How does an antibody grip a surface where opposite charges sit side by side? The site on our target, a Cro/Cl family transcriptional regulator from Pseudomonas, mixes arginines and acidic residues with small nonpolar patches and exposed backbone. Every polar group buried there gives up water and needs a partner in return. The structures and outcomes that follow are all computational predictions, and none comes from an assay.

Target sequence: MSNRGAHGIGTSVSLAEFAERRQIAAADQLGITQQALNTALKLKRQIQVLEMPDGSVTAIETKVFPAPNRRARQ

Starting antibody Fv: VH: EVQLVESGGGLVQPGGSLRLSCAASGFTSNNRPRHWVRQAPGKGLEWVASIYTKNGDTYYADSVKGRFTISADTSKNTAYLQMNSLRAEDTAVYYCARGAGPSPWSTDTSLDYWGQGTLVTVSS VL: DIQMTQSPSSLSASVGDRVTITCRASQDIYNYLAWYQQKPGKAPKLLIYSAKYLESGVPSRFSGSRSGTDFTLTISSLQPEDFATYYCQQHNRYTQRITFGQGTKVEIK

Structure prediction before any mutation:
């Protein structure tokens, strides 16, 4: 089928987009608690959710390296 | 309040054309796909077409492919269905619906908001 | 396309009855299935998404489940306002095409 994006490859969405108005389902699919999900969203952690063709999900987080020293600057 | 409003339905002869519009308001995000679903009088629901505005991908039911074209104008938060070479079996109420997930590979592929529908009648 | 065989086509039940509606997919669709309620003259309303999750604002008497390619909508205690036609909807994740079941009309005795 010519209408598929990448064949058999998952797609990536931000954690916020994945969980929008669907936080219970998102936490369940990621295998984490709703509190852990809410905390990650509030902290604006740079998490991309990989949605696989079979409906399973996994996630990756990117972090600035080396970590910024935010509290020392304030 | 989230609202989808269809317009452009009417009476048309076989072989004619119509263009339907689906205007959206009250959304905080414009990245959700739009779908057209039709229902012939006394019949069930039939999916017609989808557009995923995030990447521009479009999908069509076999019964309309080559005759109908779905498009979107994201600046107006509006989707369109151009219907050409209309046939009597295209007679239906046409609903516009929003997809709950932003991509065709989203784990939630439900249609969470629907408009009121617009009637298309194809008759001599 | 993936066929959705919905059963029964119609049923009559009394207030308080447990009602079960089934959709069978012609091939594996994972959890890409939703359930809708439609009342006469109105647009469909989403009840259940991703096979088992209840949409916001939908009463908890509605539930969804999956066993392989068999999907079930259950109304645990039928209410007078549940008179409607119910549809399942699948999303084919390989073709991105959508198919609805033919519908189940629920009539209150």
């Amino acid at each position: 089928m010519s209408n598929r994006g990448a064949h058999g490859i998952g797609t990536s969405v931000s954690l916020a987009e994945f969980a929008e108005r669907r936080q219970i389902a998102a936490a369940d699919q990621l295998g984490i608690t709703q509190q852990a999900l809410n905390t990650a969203l509030k902290l604006k952690r740079q998490i991309q959710v990989l949605e696989m063709p079979d409906g399973s999900v996994t996630a990756i987080e990117t972090k600035v390296f080396p970590a910024p020293n935010r509290r020392a600057r304030q | 309040e989230v609202q989808l409003v269809e317009s452009g339905g009417g009476l048309v002869q076989p072989g004619g054309s119509l263009r339907l519009s689906c205007a959206a308001s009250g959304f905080t995000s414009n990245n959700r796909p739009r779908h057209w679903v039709r229902q012939a009088p006394g019949k069930g629901l039939e999916w017609v077409a989808s557009i995923y505005t995030k990447n521009g991908d479009t999908y069509y039911a076999d019964s309309v492919k080559g005759r109908f074209t779905i498009s979107a104008d994201t600046s107006k938060n509006t989707a369109y269905l151009q219907m050409n070479s209309l046939r009597a079996e295209d007679t239906a109420v046409y609903y516009c619906a929003r997809g709950a997930g932003p991509s065709p590979w989203s784990t939630d592929t439900s249609l969470d908001y629907w408009g009121q529908g617009t009637l298309v009648t194809v008759s001599s | 396309d993936i066929q959705m065989t919905q059963s029964p086509s119609s049923l009559s039940a009394s207030v308080g009855d447990r009602v079960t509606i089934t959709c069978r997919a012609s091939q594996d669709i994972y959890n890409y299935l939703a359930w809708y309620q439609q009342k006469p003259g109105k647009a469909p309303k989403l009840l259940i998404y991703s096979a088992k999750y209840l949409e916001s604002g939908v009463p908890s008497r509605f539930s969804g489940s999956r066993s392989g390619t068999d999907f079930t909508l259950t109304i645990s205690s039928l209410q007078p306002e549940d008179f409607a036609t119910y549809y399942c909807q699948q999303h084919n994740r390989y073709t991105q095409r959508i198919t609805f079941g033919q519908g189940t009309k629920v009539e209150i005795k």

Binder residues carry HC for heavy chain or LC for light chain, numbered sequentially along each, and residues without a chain label belong to the target. Each step is compared with the reference, the best design so far.

Step 1. In CDR-H3, HC P102 rests against target E17 and HC S103 grazes T11. In CDR-L2, LC Y53 lies on helical A25 and D28 and hydrogen-bonds to D28. Does HC P102M + HC S103G + LC Y53K strengthen predicted binding?

Result: No, predicted binding weakens, and no reliable pose emerges. Losing a proline and adding a glycine may loosen the loop, while lysine lacks tyrosine's flat face, but the three effects cannot be separated.

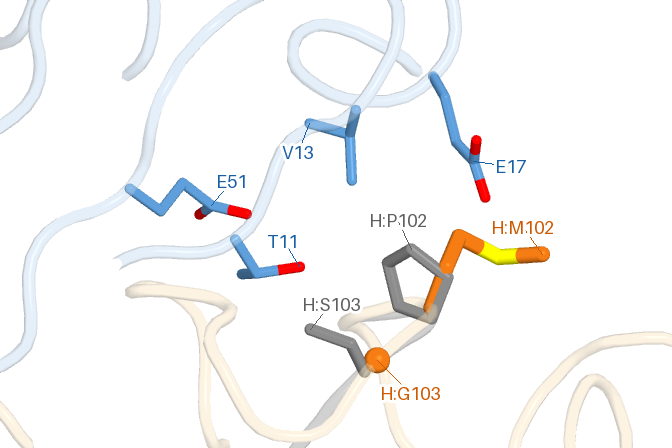
HC P102M + HC S103G laid onto the earlier pose near T11, V13, E17 and E51, with old side chains gray, new ones orange and target residues blue. In every panel, a dashed line is a polar contact in that particular model; the discussion ignores those that don't recur across predictions.

Step 2. HC S106 brushes target E51, LC Y30 in CDR-L1 leans on D54, and framework residue LC Y49 covers R22 and A25. Is HC S106F + LC Y30Q + LC Y49N worth making?

Result: Probably not; binding is predicted to fall. The model cannot place this variant with confidence. Removing two packing rings could be responsible, as could putting a greasy one beside a carboxylate.

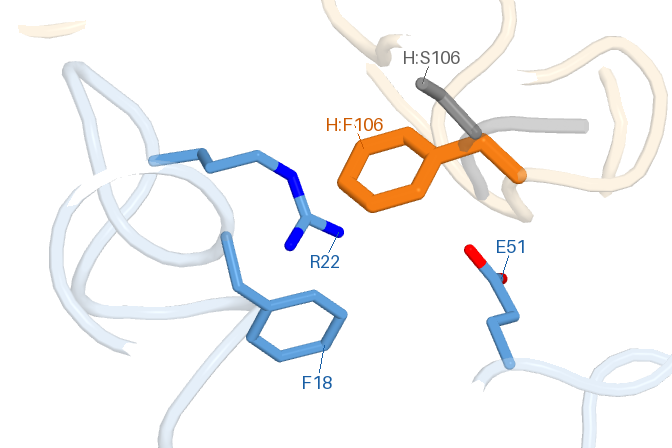
HC S106F with target F18, R22 and E51.

Step 3. HC T28 in CDR-H1 just reaches target E20. HC T107 hydrogen-bonds to Q29 and E51 and sits against E51 and G55, while HC D108 forms a salt bridge with R22. Would HC T28G + HC T107K + HC D108H be a predicted gain or loss?

Result: A predicted loss, with no dependable pose. Histidine cannot supply the negative charge that paired with R22, and lysine may fit poorly in threonine's place, though neither is tested alone.

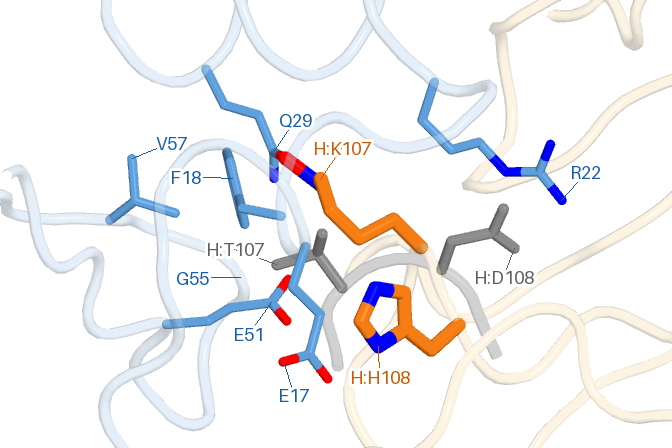
HC T107K + HC D108H with target residues including R22, Q29, E51 and G55.

Step 4. LC Y49 lays its ring against target R22 and A25. How does LC Y49R stack up against the reference on predicted binding?

Result: Behind it, and the modelled placement is uncertain. Arginine brings positive charge toward R22 and its neighbor R21, so repulsion and lost ring packing are plausible causes. The starting design remains the reference.

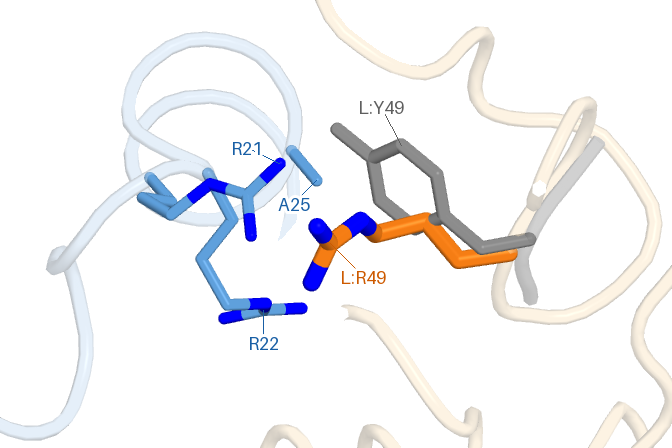
LC Y49R with target R21, R22 and A25.

Step 5. HC T107 hydrogen-bonds to target Q29 and E51, reaches E51 through a backbone bond too, and packs against E51 and G55. What does HC T107Q do to complex formation?

Result: Complex formation is predicted to be favored, and this becomes the reference. Glutamine lies against Q29 and bonds to the backbone of G55. The pose shifts: HC K54 meets V13, HC P102 and HC S103 engage E51, and LC Y30 and LC R93 lose their packing on D54 and P53. The longer neutral amide probably helps by reaching backbone, though the rearrangement may matter as much.

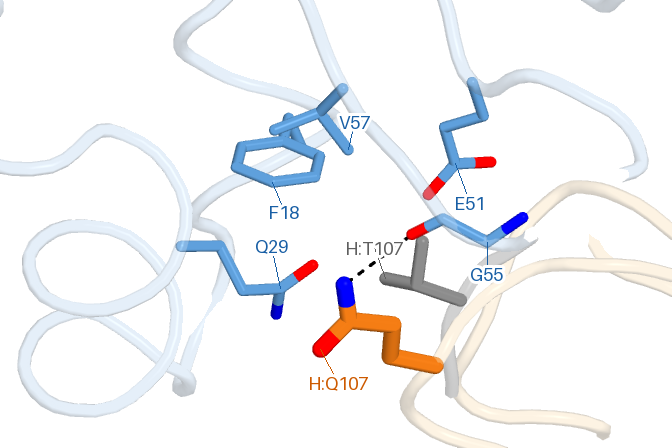
HC T107Q with target F18, Q29, E51, G55 and V57.

Step 6. HC S106 now hydrogen-bonds to target E51. Does HC S106R bring about stronger predicted binding?

Result: No, predicted binding weakens. Arginine looks like a natural partner for glutamate, yet it finds no lasting contact. The pose moves, restoring some light-chain packing but pulling HC K54, HC P102 and HC S103 off their packing partners. In this version of the loop, the long side chain apparently cannot settle against the acid.

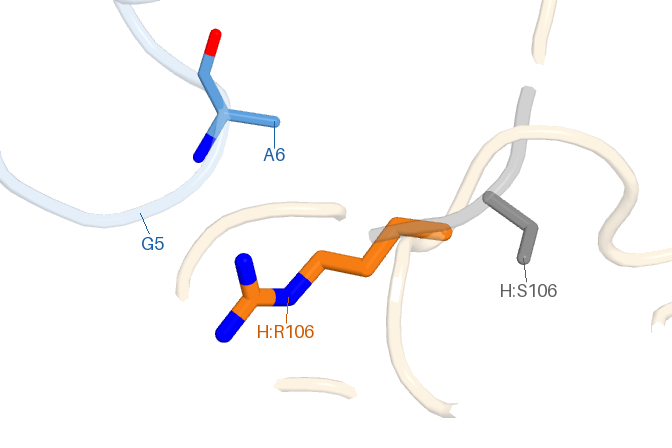
HC S106R near target G5 and A6, with the old binder laid onto the new pose.

Step 7. HC D112 forms a salt bridge with target R21, LC E55 pairs with both R21 and R22, and LC Y94 in CDR-L3 touches S2. Is HC D112P + LC E55D + LC Y94W worth making?

Result: Probably not; weaker binding is expected, and no convincing pose is found. One acid facing the arginines disappears and another is shortened. That is a likely cost, although the bulkier tryptophan may contribute.

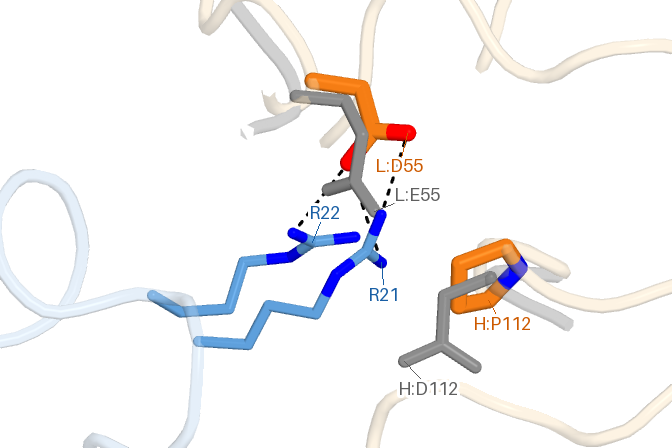
LC E55D + HC D112P with target R21 and R22.

Step 8. HC N55 in CDR-H2 has no persistent contact. HC S103 touches target T11 and hydrogen-bonds to E51, while LC Y53 covers I24 and A25 and bonds to D28. Would HC N55G + HC S103T + LC Y53I be a predicted gain or loss?

Result: A predicted loss, leaving the pose unresolved. Isoleucine cannot hydrogen-bond to D28, and threonine's extra methyl may crowd the loop. Both variants that replace LC Y53 also change HC S103, so the blame stays uncertain.

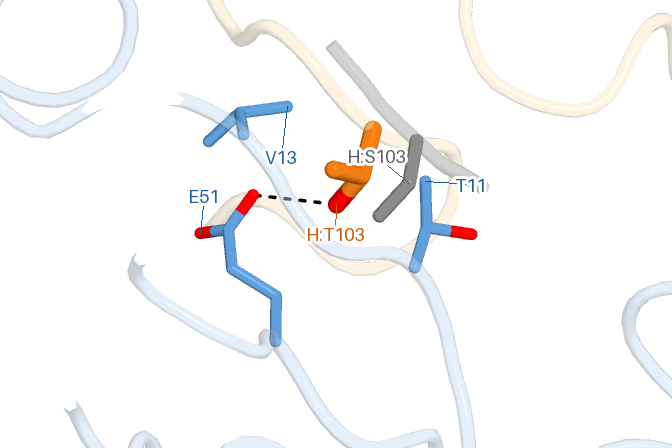
HC S103T with target T11, V13 and E51.

Step 9. HC K54, in CDR-H2, lies across target strand residues T11 and V13. How does HC K54P compare with the reference on predicted binding?

Result: It falls behind. Proline keeps no regular contact with the target. It lacks lysine's reach and charge, and its ring may also distort the CDR-H2 backbone.

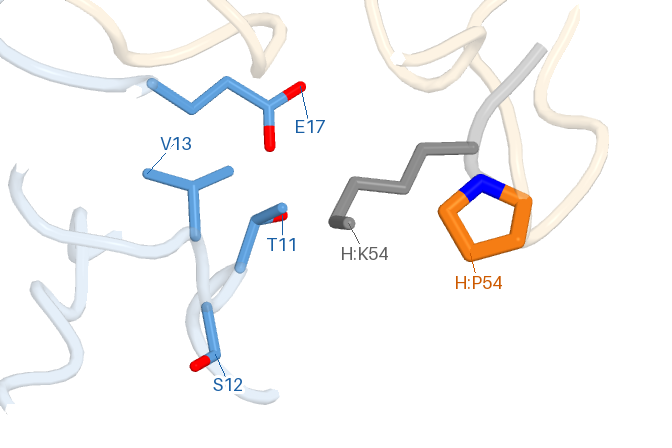
HC K54P with target T11, S12, V13 and E17.

Step 10. HC W105 spreads over target H7, G10, E51, M52 and P53. What does HC W105Q do to complex formation?

Result: Complex formation is predicted to be about the same, so the reference stays. Glutamine touches only T11. As the pose shifts, HC Q107 gains a backbone bond to E51 and packing on E51 and G55, while HC R32 loses a bond to E17's backbone and HC K54 and HC P102 leave V13. These changes seem to cancel, suggesting that a broad footprint need not be an essential one.

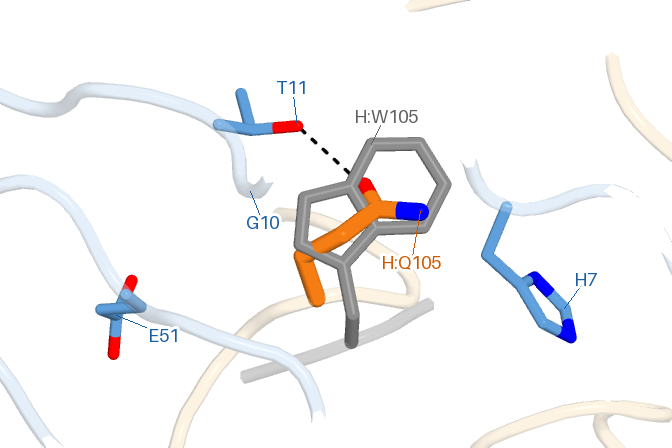
HC W105Q near target H7, G10, T11 and E51, with the old binder laid onto the new pose.

Step 11. HC A100 only skims target R22, HC W105 covers the patch from H7 to P53, and HC S106 bonds to E51. Does HC A100Y + HC W105Q + HC S106R strengthen predicted binding?

Result: Yes, stronger binding is predicted, and all three mutations enter the reference. HC Y100 packs against E20 and R22 and bonds to E20's backbone. HC Q105 touches T11, while HC R106 lies on V13 and E51 and forms salt bridges with E17 and E51. In the shifted pose, HC Q107 adds backbone bonds with E51 and M52.

The same arginine was unfavorable alone in step 6. Perhaps removing tryptophan gives it room, or the tyrosine steadies a pose that suits it. HC A100Y is never tested alone, so the credit belongs to the combination.

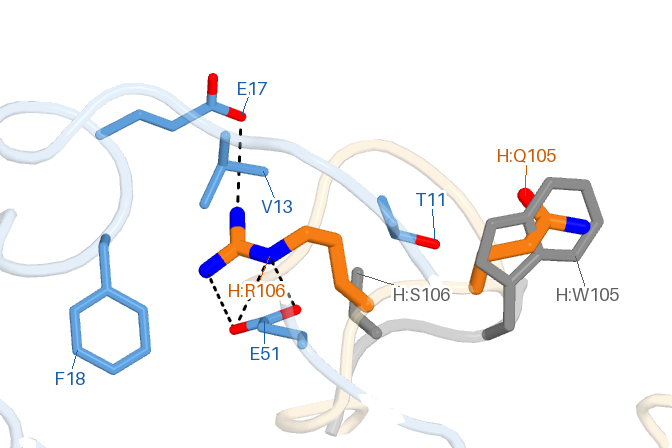
HC W105Q + HC S106R near target T11, V13, E17, F18 and E51, with the old binder laid onto the new pose.

Step 12. HC D108 pairs with target R22, and HC Y113 rests on R21. LC Y32 in CDR-L1 packs against P53 and bonds to its backbone. Is HC D108E + HC Y113L + LC Y32W worth making?

Result: Probably not; binding is predicted to fall sharply. HC E108 keeps the salt bridge, but HC L113 loses R21 and LC W32 sits on G55 instead of P53. Elsewhere, HC Y100 loses packing on E20, HC R106 its bridge to E17, and HC Q107 its bond to M52. Swaps that look conservative seem together to unsettle the whole loop.

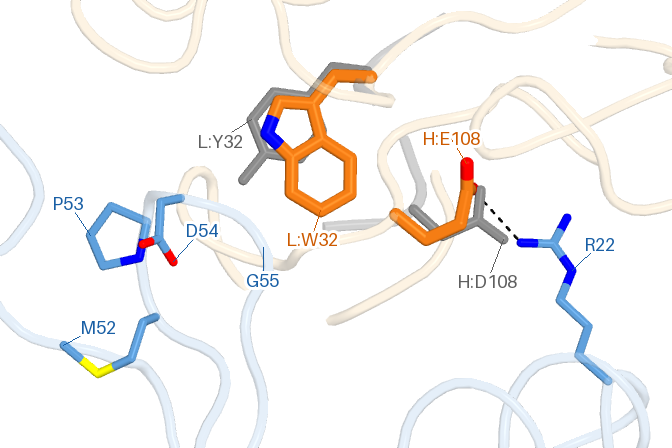
LC Y32W + HC D108E with target R22, M52, P53, D54 and G55.

Step 13. HC Y100 engages target E20 and R22, and HC Q105 touches T11. HC Q107 packs against E51 and G55 and makes backbone bonds with E51, M52, G55 and S56. Would HC Y100P + HC Q105W + HC Q107T be a predicted gain or loss?

Result: A large predicted loss, with no trustworthy pose. The tyrosine and the far-reaching amide are gone, and HC R106 again has tryptophan beside it. This fits the idea that these residues work together, although proline could disrupt the loop by itself.

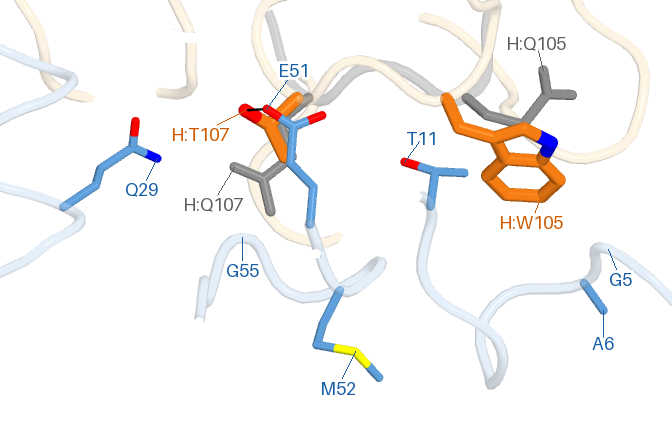
HC Q107T + HC Q105W with target residues including T11, Q29, E51, M52 and G55.

Step 14. LC Y49 still sits against target R22 and A25. How does LC Y49F stack up against the reference on predicted binding?

Result: Ahead of it, making this the new reference. Phenylalanine keeps the same partners, and HC D112 loses some packing on R21, so the contacts do not explain the gain. One possibility is that the ring does the work, as the asparagine and arginine variants also suggest, while the hydroxyl was costly to bury.

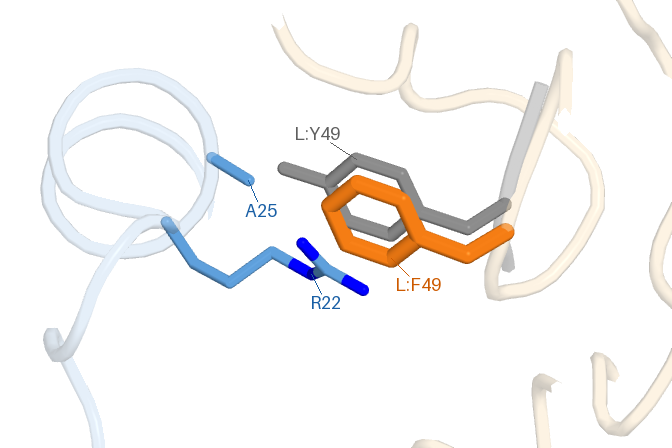
LC Y49F with target R22 and A25.

Step 15. HC P102 now makes only glancing contact with target E17, as does LC R93 with P53. LC Y32 rests on P53 and bonds to the backbone of M52 and P53. What does HC P102A + LC Y32F + LC R93K do to complex formation?

Result: Complex formation is predicted to be favored, and all three are kept. HC A102 still grazes E17, LC F32 packs against P53 and G55, and LC K93 has no stable contact. HC Y100 gains bonds to the backbone of E17 and F18. Releasing the proline may let the loop settle, or phenylalanine may suit the turn better; no single mutation is isolated.

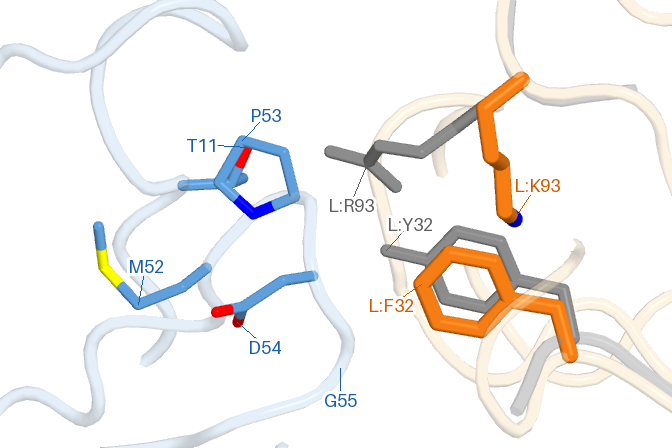
LC Y32F + LC R93K with target T11, M52, P53, D54 and G55.

This last design is the best overall, with a confidently modelled interface and far better predicted binding than the start. It carries HC A100Y + HC P102A + HC W105Q + HC S106R + HC T107Q and LC Y32F + LC Y49F + LC R93K.

Final sequence: VH: EVQLVESGGGLVQPGGSLRLSCAASGFTSNNRPRHWVRQAPGKGLEWVASIYTKNGDTYYADSVKGRFTISADTSKNTAYLQMNSLRAEDTAVYYCARGYGASPQRQDTSLDYWGQGTLVTVSS VL: DIQMTQSPSSLSASVGDRVTITCRASQDIYNFLAWYQQKPGKAPKLLIFSAKYLESGVPSRFSGSRSGTDFTLTISSLQPEDFATYYCQQHNKYTQRITFGQGTKVEIK

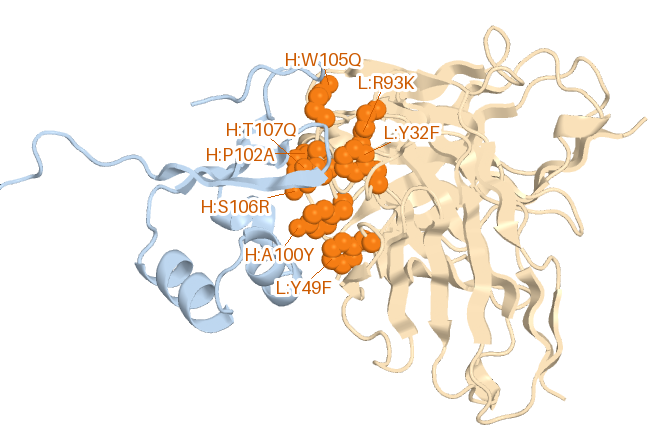
The whole final complex, with the target pale blue, the binder pale orange and side chains that differ from the start as orange spheres.

So what does this target want? Around its R21 and R22, the predictions favor acids backed by aromatic rings: HC D108, HC D112 and LC E55 supply charge, while HC Y100, HC Y113 and LC F49 supply packing. Its glutamates take arginines, with HC R32 at E20 and HC R106 between E17 and E51, the latter favored only in the company of HC Y100 and HC Q105. Its exposed backbone suits neutral hydrogen-bonding groups, HC Y100 at E17, F18 and E20 and HC Q107 along E51, M52 and S56. Rings complete the interface, with LC F32 and LC Y30 on the P53 to G55 turn and LC Y53 on the helix at A25, D28 and Q29.

The predictions disfavor arginine at LC 49, proline at HC 54, and HC R106 next to HC W105. Less certainly, because those mutations came in groups, they argue against removing the acids that face R21 and R22, replacing LC Y53 or HC Y113, or enlarging the ring at LC 32.